Researcher: The target is an ATPase from Thiotrichaceae: MTRKIGMKLIFMGSQALADGFTLLGFETFSNATTETVESELSKLIKSKERALVFIEDSLTRQPGPSFLRARTEVAEIIITEIPPLNAPNNYHSSVEKLVARVLGPSVLDS

The starting minibinder is: NDDDDDDDEDEEMFREAAERILKRAAKLIEKKGPKMSRKDRKAAKRTLKAMLYVFANAKILKKEARAELIDKARDLLKALN

Modelled complex:
């Protein structure tokens, strides 16, 4: 009778992204550091709560043990890395091109 | 190795959370509309673009679910313009 009735929505990264994630219902850790990532993931691993965790990829370039364990061994945690939105050209490697690649041309025609 | 069936449950939870996120964005746009502050509108647009990137790369999602979430996020972005 195990029921998955909730998932924590967590964002760790810059304040520029954090403000929007907060508006959309995420628990946010703005101005996060790699230490923030390790601490919060360690808590989630211990609590066994299901969580969707968005992390700016600058914080995962030198991944710590909790990140590695959560990503590879803990089914309750879904980690998604996102690029920094304030980098000049990194983000507009066209979201439209990416969407077209995933959906295909026929979806774009409708 | 027989415990791999968790993938379907993970997809359902991801999709449910994503739907919740998109519904909250739709509600924000509906309630505020053109009266949404420039700061909040810009912040919401940034997050929705990040969500598009996430959905497009989410291998946890089946193709049809990914397409639905992407379409909804694109519609919300258009509504914020």
């Amino acid at each position: 009778m195990t029921r998955k009735i909730g998932m924590k929505l967590i964002f760790m990264g810059s304040q520029a992204l954090a403000d929007g994630f907060t508006l959309l219902g995420f628990e946010t850790f703005s101005n996060a550091t790699t230490e923030t990532v390790e601490s919060e993931l360690s808590k989630l691993i211990k609590s066994k709560e299901r969580a969707l965790v968005f992390i700016e990829d600058s914080l995962t370039r030198q991944p710590g043990p909790s990140f590695l364990r959560a990503r590879t061994e803990v089914a309750e945690i879904i980690i998604t890395e996102i690029p920094p939105l304030n980098a000049p050209n990194n983000y507009h490697s066209s979201v439209e091109k990416l969407v077209a690649r995933v959906l295909g041309p026929s979806v774009l025609d409708s | 190795n027989d415990d791999d069936d968790d993938d379907d449950e993970d997809e359902e939870m991801f999709r449910e959370a994503a739907e919740r996120i998109l519904k909250r964005a739709a509600k924000l746009i509906e309630k505020k509309g053109p009266k949404m502050s420039r700061k909040d509108r810009k912040a919401a647009k940034r997050t929705l673009k990040a969500m598009l990137y996430v959905f497009a790369n989410a291998k946890i999602l089946k193709k049809e679910a990914r397409a639905e979430l992407i379409d909804k996020a694109r519609d919300l972005l258009k509504a914020l313009n």

Modeller: Every structure and outcome here is a computational prediction, and none comes from an assay.

Researcher: Round one is R46V, in the binder's second helix. The arginine hydrogen-bonds to the backbone of target A16.

Modeller: It scores level with the start, which remains the incumbent. Valine loses that bond and rests against target P88, so the bond seems replaceable.

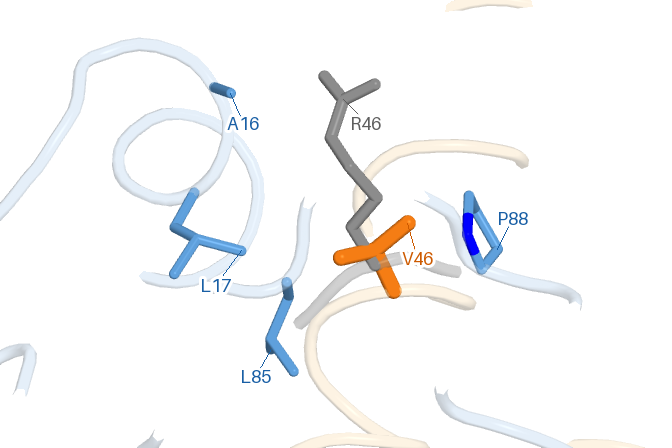
R46V beside target A16, L17, L85 and P88, with the old side chain gray, the new one orange and the target blue. Dashes in these pictures mark polar contacts in a single prediction; some don't hold up in repeat predictions, and the text doesn't count them.

Researcher: What about F14Y in the first helix, where phenylalanine lies against target strand residues L52 and I78?

Modeller: It is superior by the score and becomes the incumbent. Tyrosine keeps both contacts, and binder M51 now also reaches target F21. The ring still suits these hydrophobic partners and may seat the binder better, though no contact explains what the hydroxyl adds.

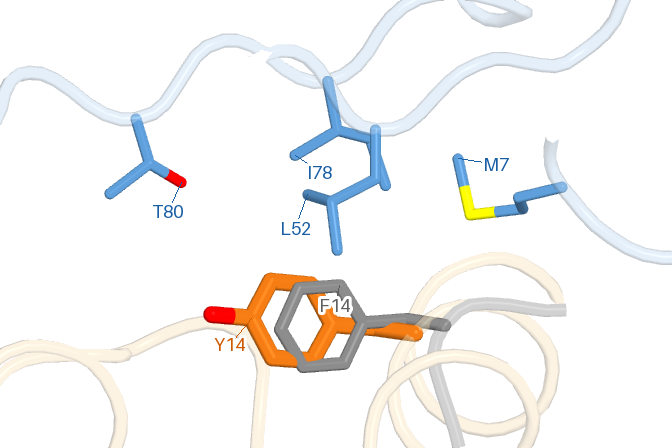
F14Y with target M7, L52, I78 and T80.

Researcher: Next is M51L, in the second helix. The methionine sits between target F21 and F54.

Modeller: The score is about the same, so methionine stays. Leucine retains only F54, and binder L48 loses target L24. Another hydrophobic side chain apparently serves, despite the thinner packing.

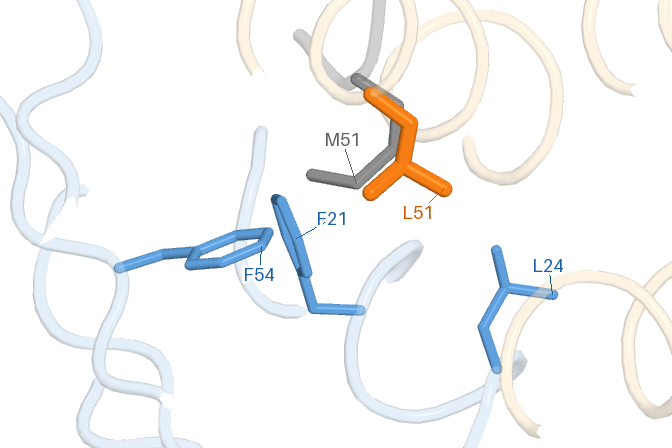
M51L with target F21, L24 and F54.

Researcher: And L52A? This neighbouring binder leucine contacts V95 in a target helix.

Modeller: It scores far below the incumbent. Alanine only grazes target L103, the binder changes its placement, and the first helix loses contacts with target M7 and L24. Leucine's bulk probably helps position the whole binder.

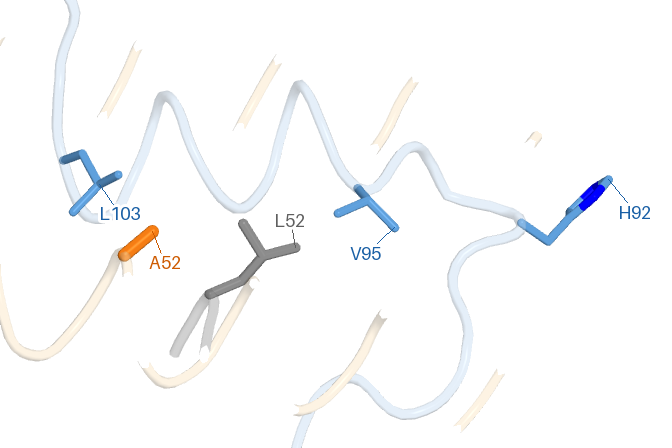
L52A with target H92, V95 and L103.

Researcher: K49L, also in the second helix, replaces a lysine lying along target loop residues P88 and Y91.

Modeller: The two score alike, and the incumbent stands. Leucine gives up those contacts and just brushes target V95, suggesting that they contribute little.

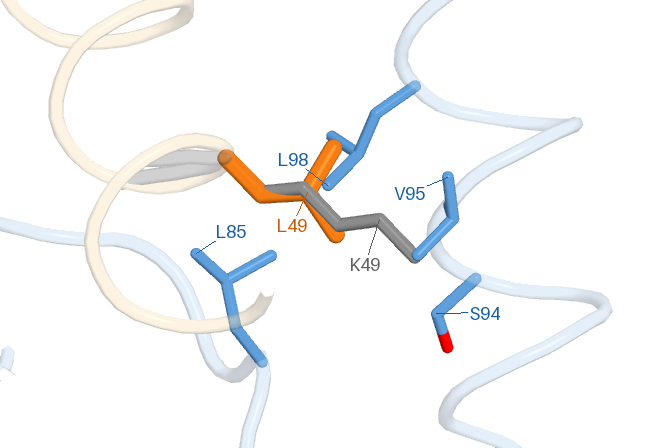
K49L with target L85, S94, V95 and L98, the old binder laid onto the new pose.

Researcher: How does A17V fare? The alanine, in the first helix, touches target M7.

Modeller: It is inferior by the score. Valine reaches target I5 and L9 as well as M7, but binder R20 loses its hydrogen bond to the M7 backbone, and binder L48 leaves target L24. The branched side chain may prop the helix away, so more local contacts need not mean a better fit.

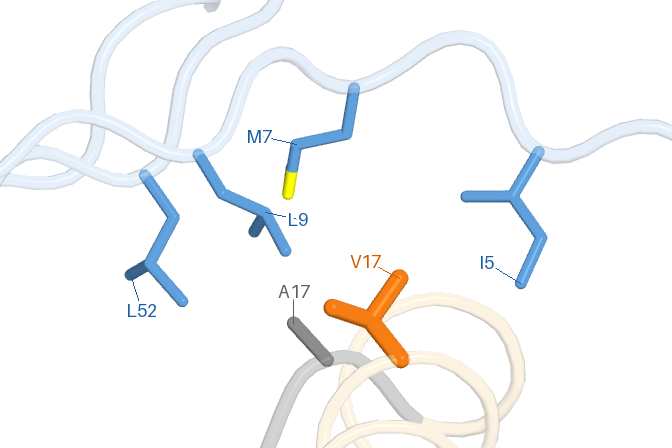
A17V with target I5, M7, L9 and L52.

Researcher: Further along that helix, A25F changes an alanine resting on target L24.

Modeller: That scores below the incumbent. The ring still meets L24, and new hydrogen bonds form elsewhere to target L24 and Y91. However, binder I21 and L48 both lose L24, and binder R24 loses target G25. Phenylalanine probably crowds out its neighbours.

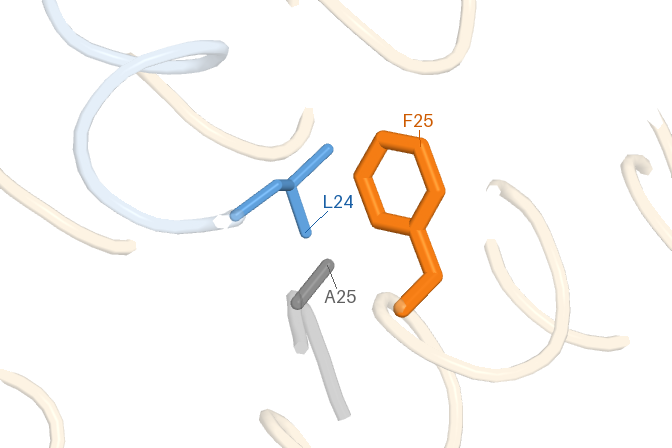
A25F with target L24.

Researcher: K49R returns to the binder lysine beside target P88 and Y91.

Modeller: It ties with the incumbent, so lysine stays. Arginine lies against target H92 and hydrogen-bonds to it, while its backbone bonds to Y91. Binder R24 also gains a bond to the target L23 backbone. Since leucine ties too, position 49 looks permissive.

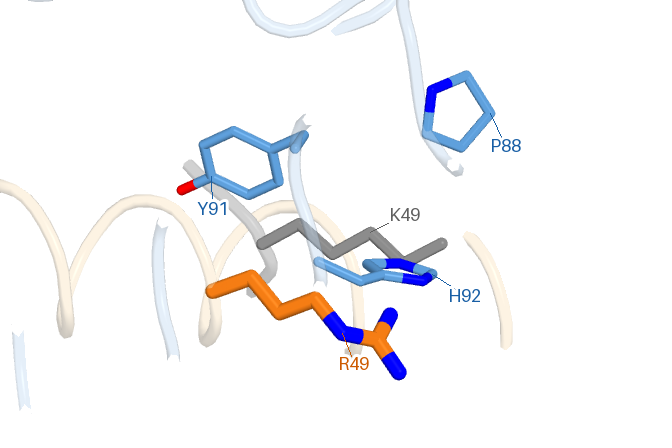
K49R with target P88, Y91 and H92.

Researcher: What of D10N, early in the first helix, where aspartate only skims target A75 and I78?

Modeller: The score hardly moves, and the mutation is dropped. Asparagine skims those two and target R50, while binder K49 picks up target H92. The charge seems unimportant at this edge.

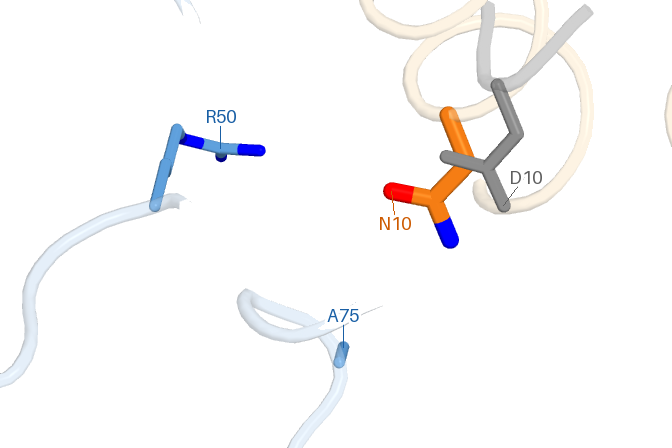
D10N with target R50 and A75.

Researcher: Now T47A, in the second helix. Threonine sits against target G20, F21 and L24, and hydrogen-bonds to the F21 backbone.

Modeller: It scores above the incumbent and takes its place. Alanine keeps all three contacts without the bond. Binder L28 gains target L23, and binder R46 trades its bond to target A16 for simple packing there, although R46 loses target L17 and binder A25 loses L24. Glycine leaves the target helix flat here, so a small, helix-favouring residue plausibly lets the two helices nest better.

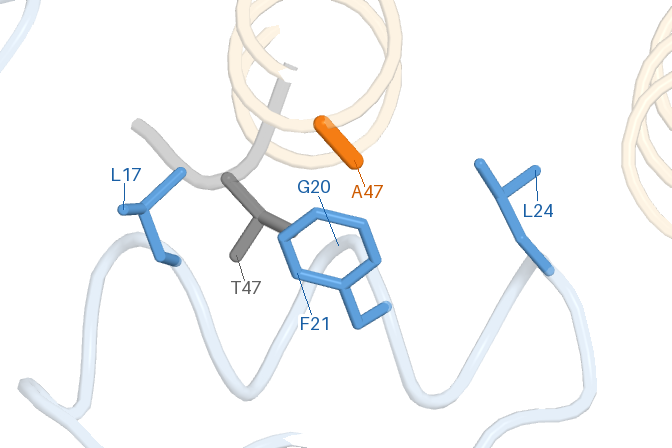
T47A with target L17, G20, F21 and L24.

Researcher: D7E alters an aspartate near the binder's N-terminus that has no lasting contact with the target.

Modeller: They are even by the score, so aspartate stays. Glutamate keeps the charge and finds no stable partner either.

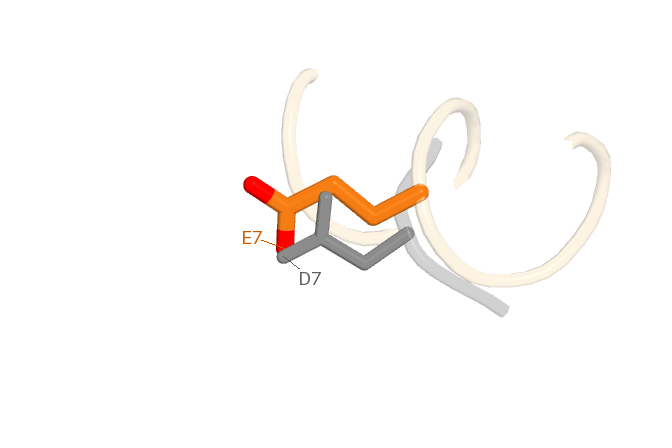
D7E, with no target residue near enough to draw.

Researcher: What happens with A47R, at the alanine facing target G20, F21 and L24?

Modeller: It is far inferior by the score, and no reliable placement of the binder emerges. There are thus no new contacts to read, but a long, charged side chain probably cannot fit this tight, hydrophobic spot.

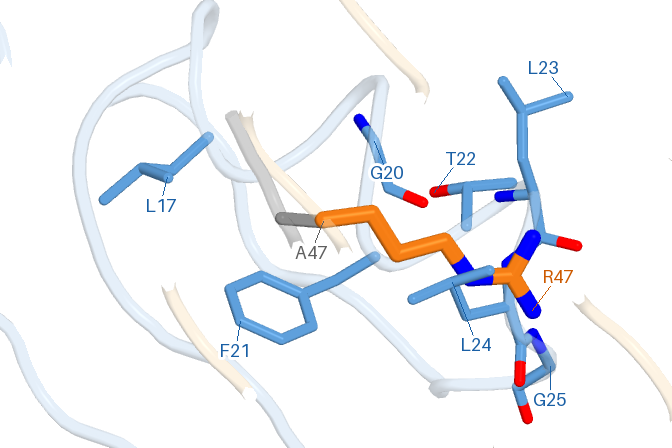
A47R laid onto the earlier design's pose, with target G20, F21, L24 and their neighbours.

Researcher: M51L comes up again, now with Y14 and A47 in the binder. Methionine still contacts target F21 and F54.

Modeller: Again the scores match, and methionine remains. This time leucine holds both rings, while binder M13 loses target G6. Either side chain seems to satisfy this aromatic patch.

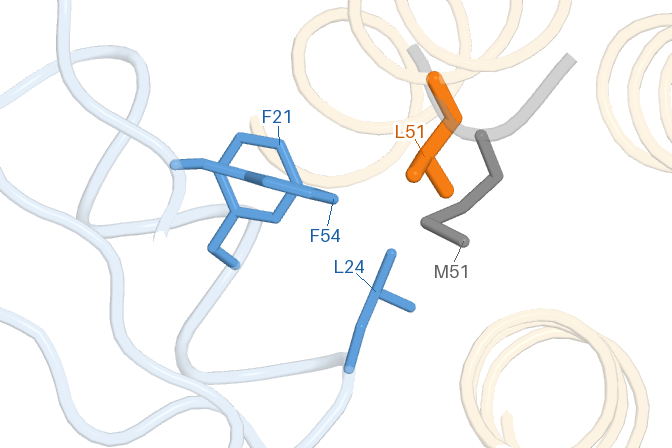
M51L with target F21, L24 and F54.

Researcher: And D10L? In the current incumbent, this aspartate forms a salt bridge with target R50.

Modeller: It scores on a par, leaving the incumbent in place. Leucine exchanges the bridge for contact with target A75. As with asparagine, losing the charge appears to cost little.

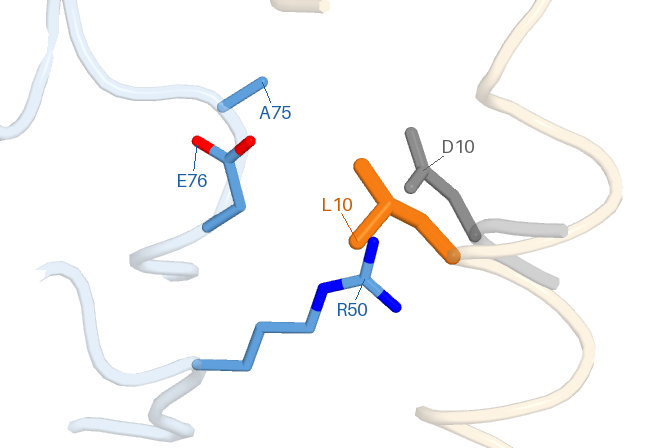
D10L with target R50, A75 and E76.

Researcher: R24Y changes a first-helix arginine that lies across target L24 and G25.

Modeller: The variant scores below the incumbent. Tyrosine keeps both contacts and adds target L23, so the contacts don't explain the decline. A rigid ring may sit awkwardly at the end of this target helix.

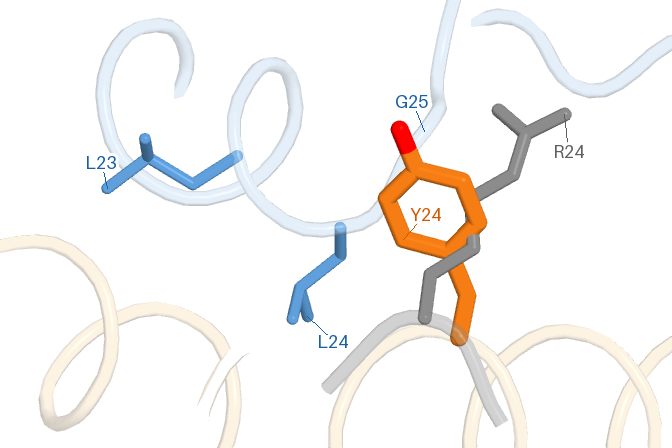
R24Y with target L23, L24 and G25.

Researcher: One turn back is I21L. The binder's isoleucine nestles among target L9, L24 and F26.

Modeller: It falls far below the incumbent by the score. Leucine keeps L9 and F26 but swaps L24 for F54. Binder M13 leaves target G6 for E76 and I78, and binder A17 gains target L52. The bond from binder R20 to target M7 disappears, as does binder R24's contact with L24. These isomers differ only in branching, so shape probably sets how the whole helix sits.

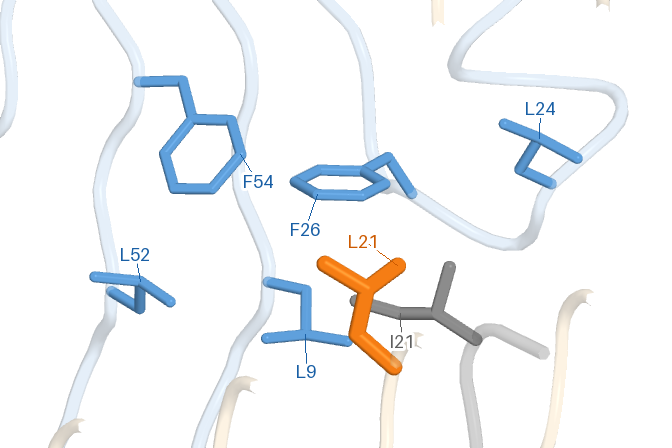
I21L with target L9, L24, F26, L52 and F54.

Researcher: What about L77I, in the third helix? That leucine makes no consistent target contact.

Modeller: The score is essentially unchanged, and leucine stays. Isoleucine also remains off the interface. Binder L52, K63 and A67 gain target V95, V102 and L103 respectively, while binder R24 loses target G25, with no evident net benefit.

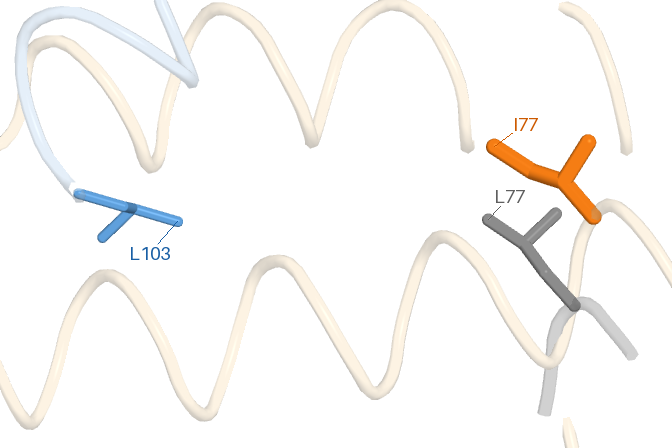
L77I with target L103.

Researcher: R24N revisits the binder arginine over target L24 and G25.

Modeller: It scores level, so arginine is retained. Asparagine loses G25 but touches L24 and hydrogen-bonds to its backbone. This position seems to accept long or short polar side chains more readily than tyrosine's ring.

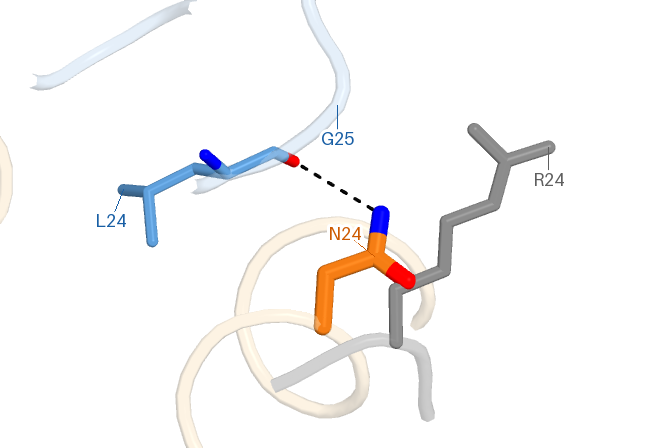
R24N with target L24 and G25.

Researcher: Which design comes out best overall?

Modeller: The one carrying F14Y and T47A. It scores far above the start, and its interface is predicted with confidence: NDDDDDDDEDEEMYREAAERILKRAAKLIEKKGPKMSRKDRKAAKRALKAMLYVFANAKILKKEARAELIDKARDLLKALN

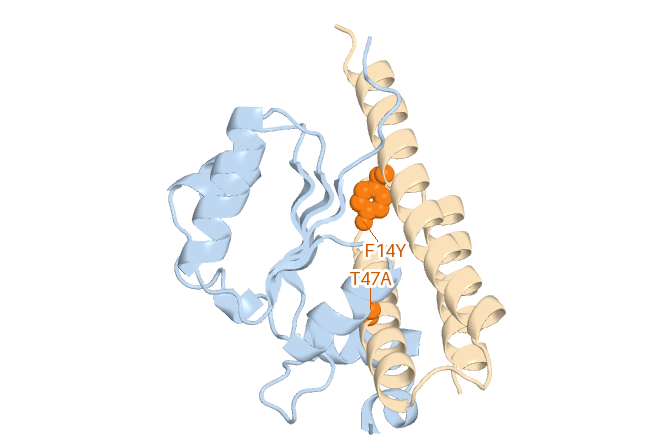
The final complex, with the target pale blue, the binder pale orange and the side chains that differ from the start as orange spheres.

Researcher: So what does this target want from a binder?

Modeller: The predictions favour two helices fitted closely to its hydrophobic surface. On the first, they favour tyrosine at 14 against target L52 and I78, isoleucine at 21 among target L9, L24 and F26, and small residues at 17 and 25. On the second, they favour alanine at 47 against target G20, F21 and L24, methionine or leucine at 51 by target F21 and F54, and leucine's bulk at 52 near target V95 and L103. Binder A50, Y53 and V54 extend that surface, though no round tests them.

Binder positions 7, 10, 46, 49 and 77 tolerate the changes tried, and extra polar bonds at the edges bring no clear predicted gain. The things to avoid are added bulk at 17, 25 or 47, an aromatic ring at 24, trimming 52, and treating leucine as equivalent to isoleucine at 21.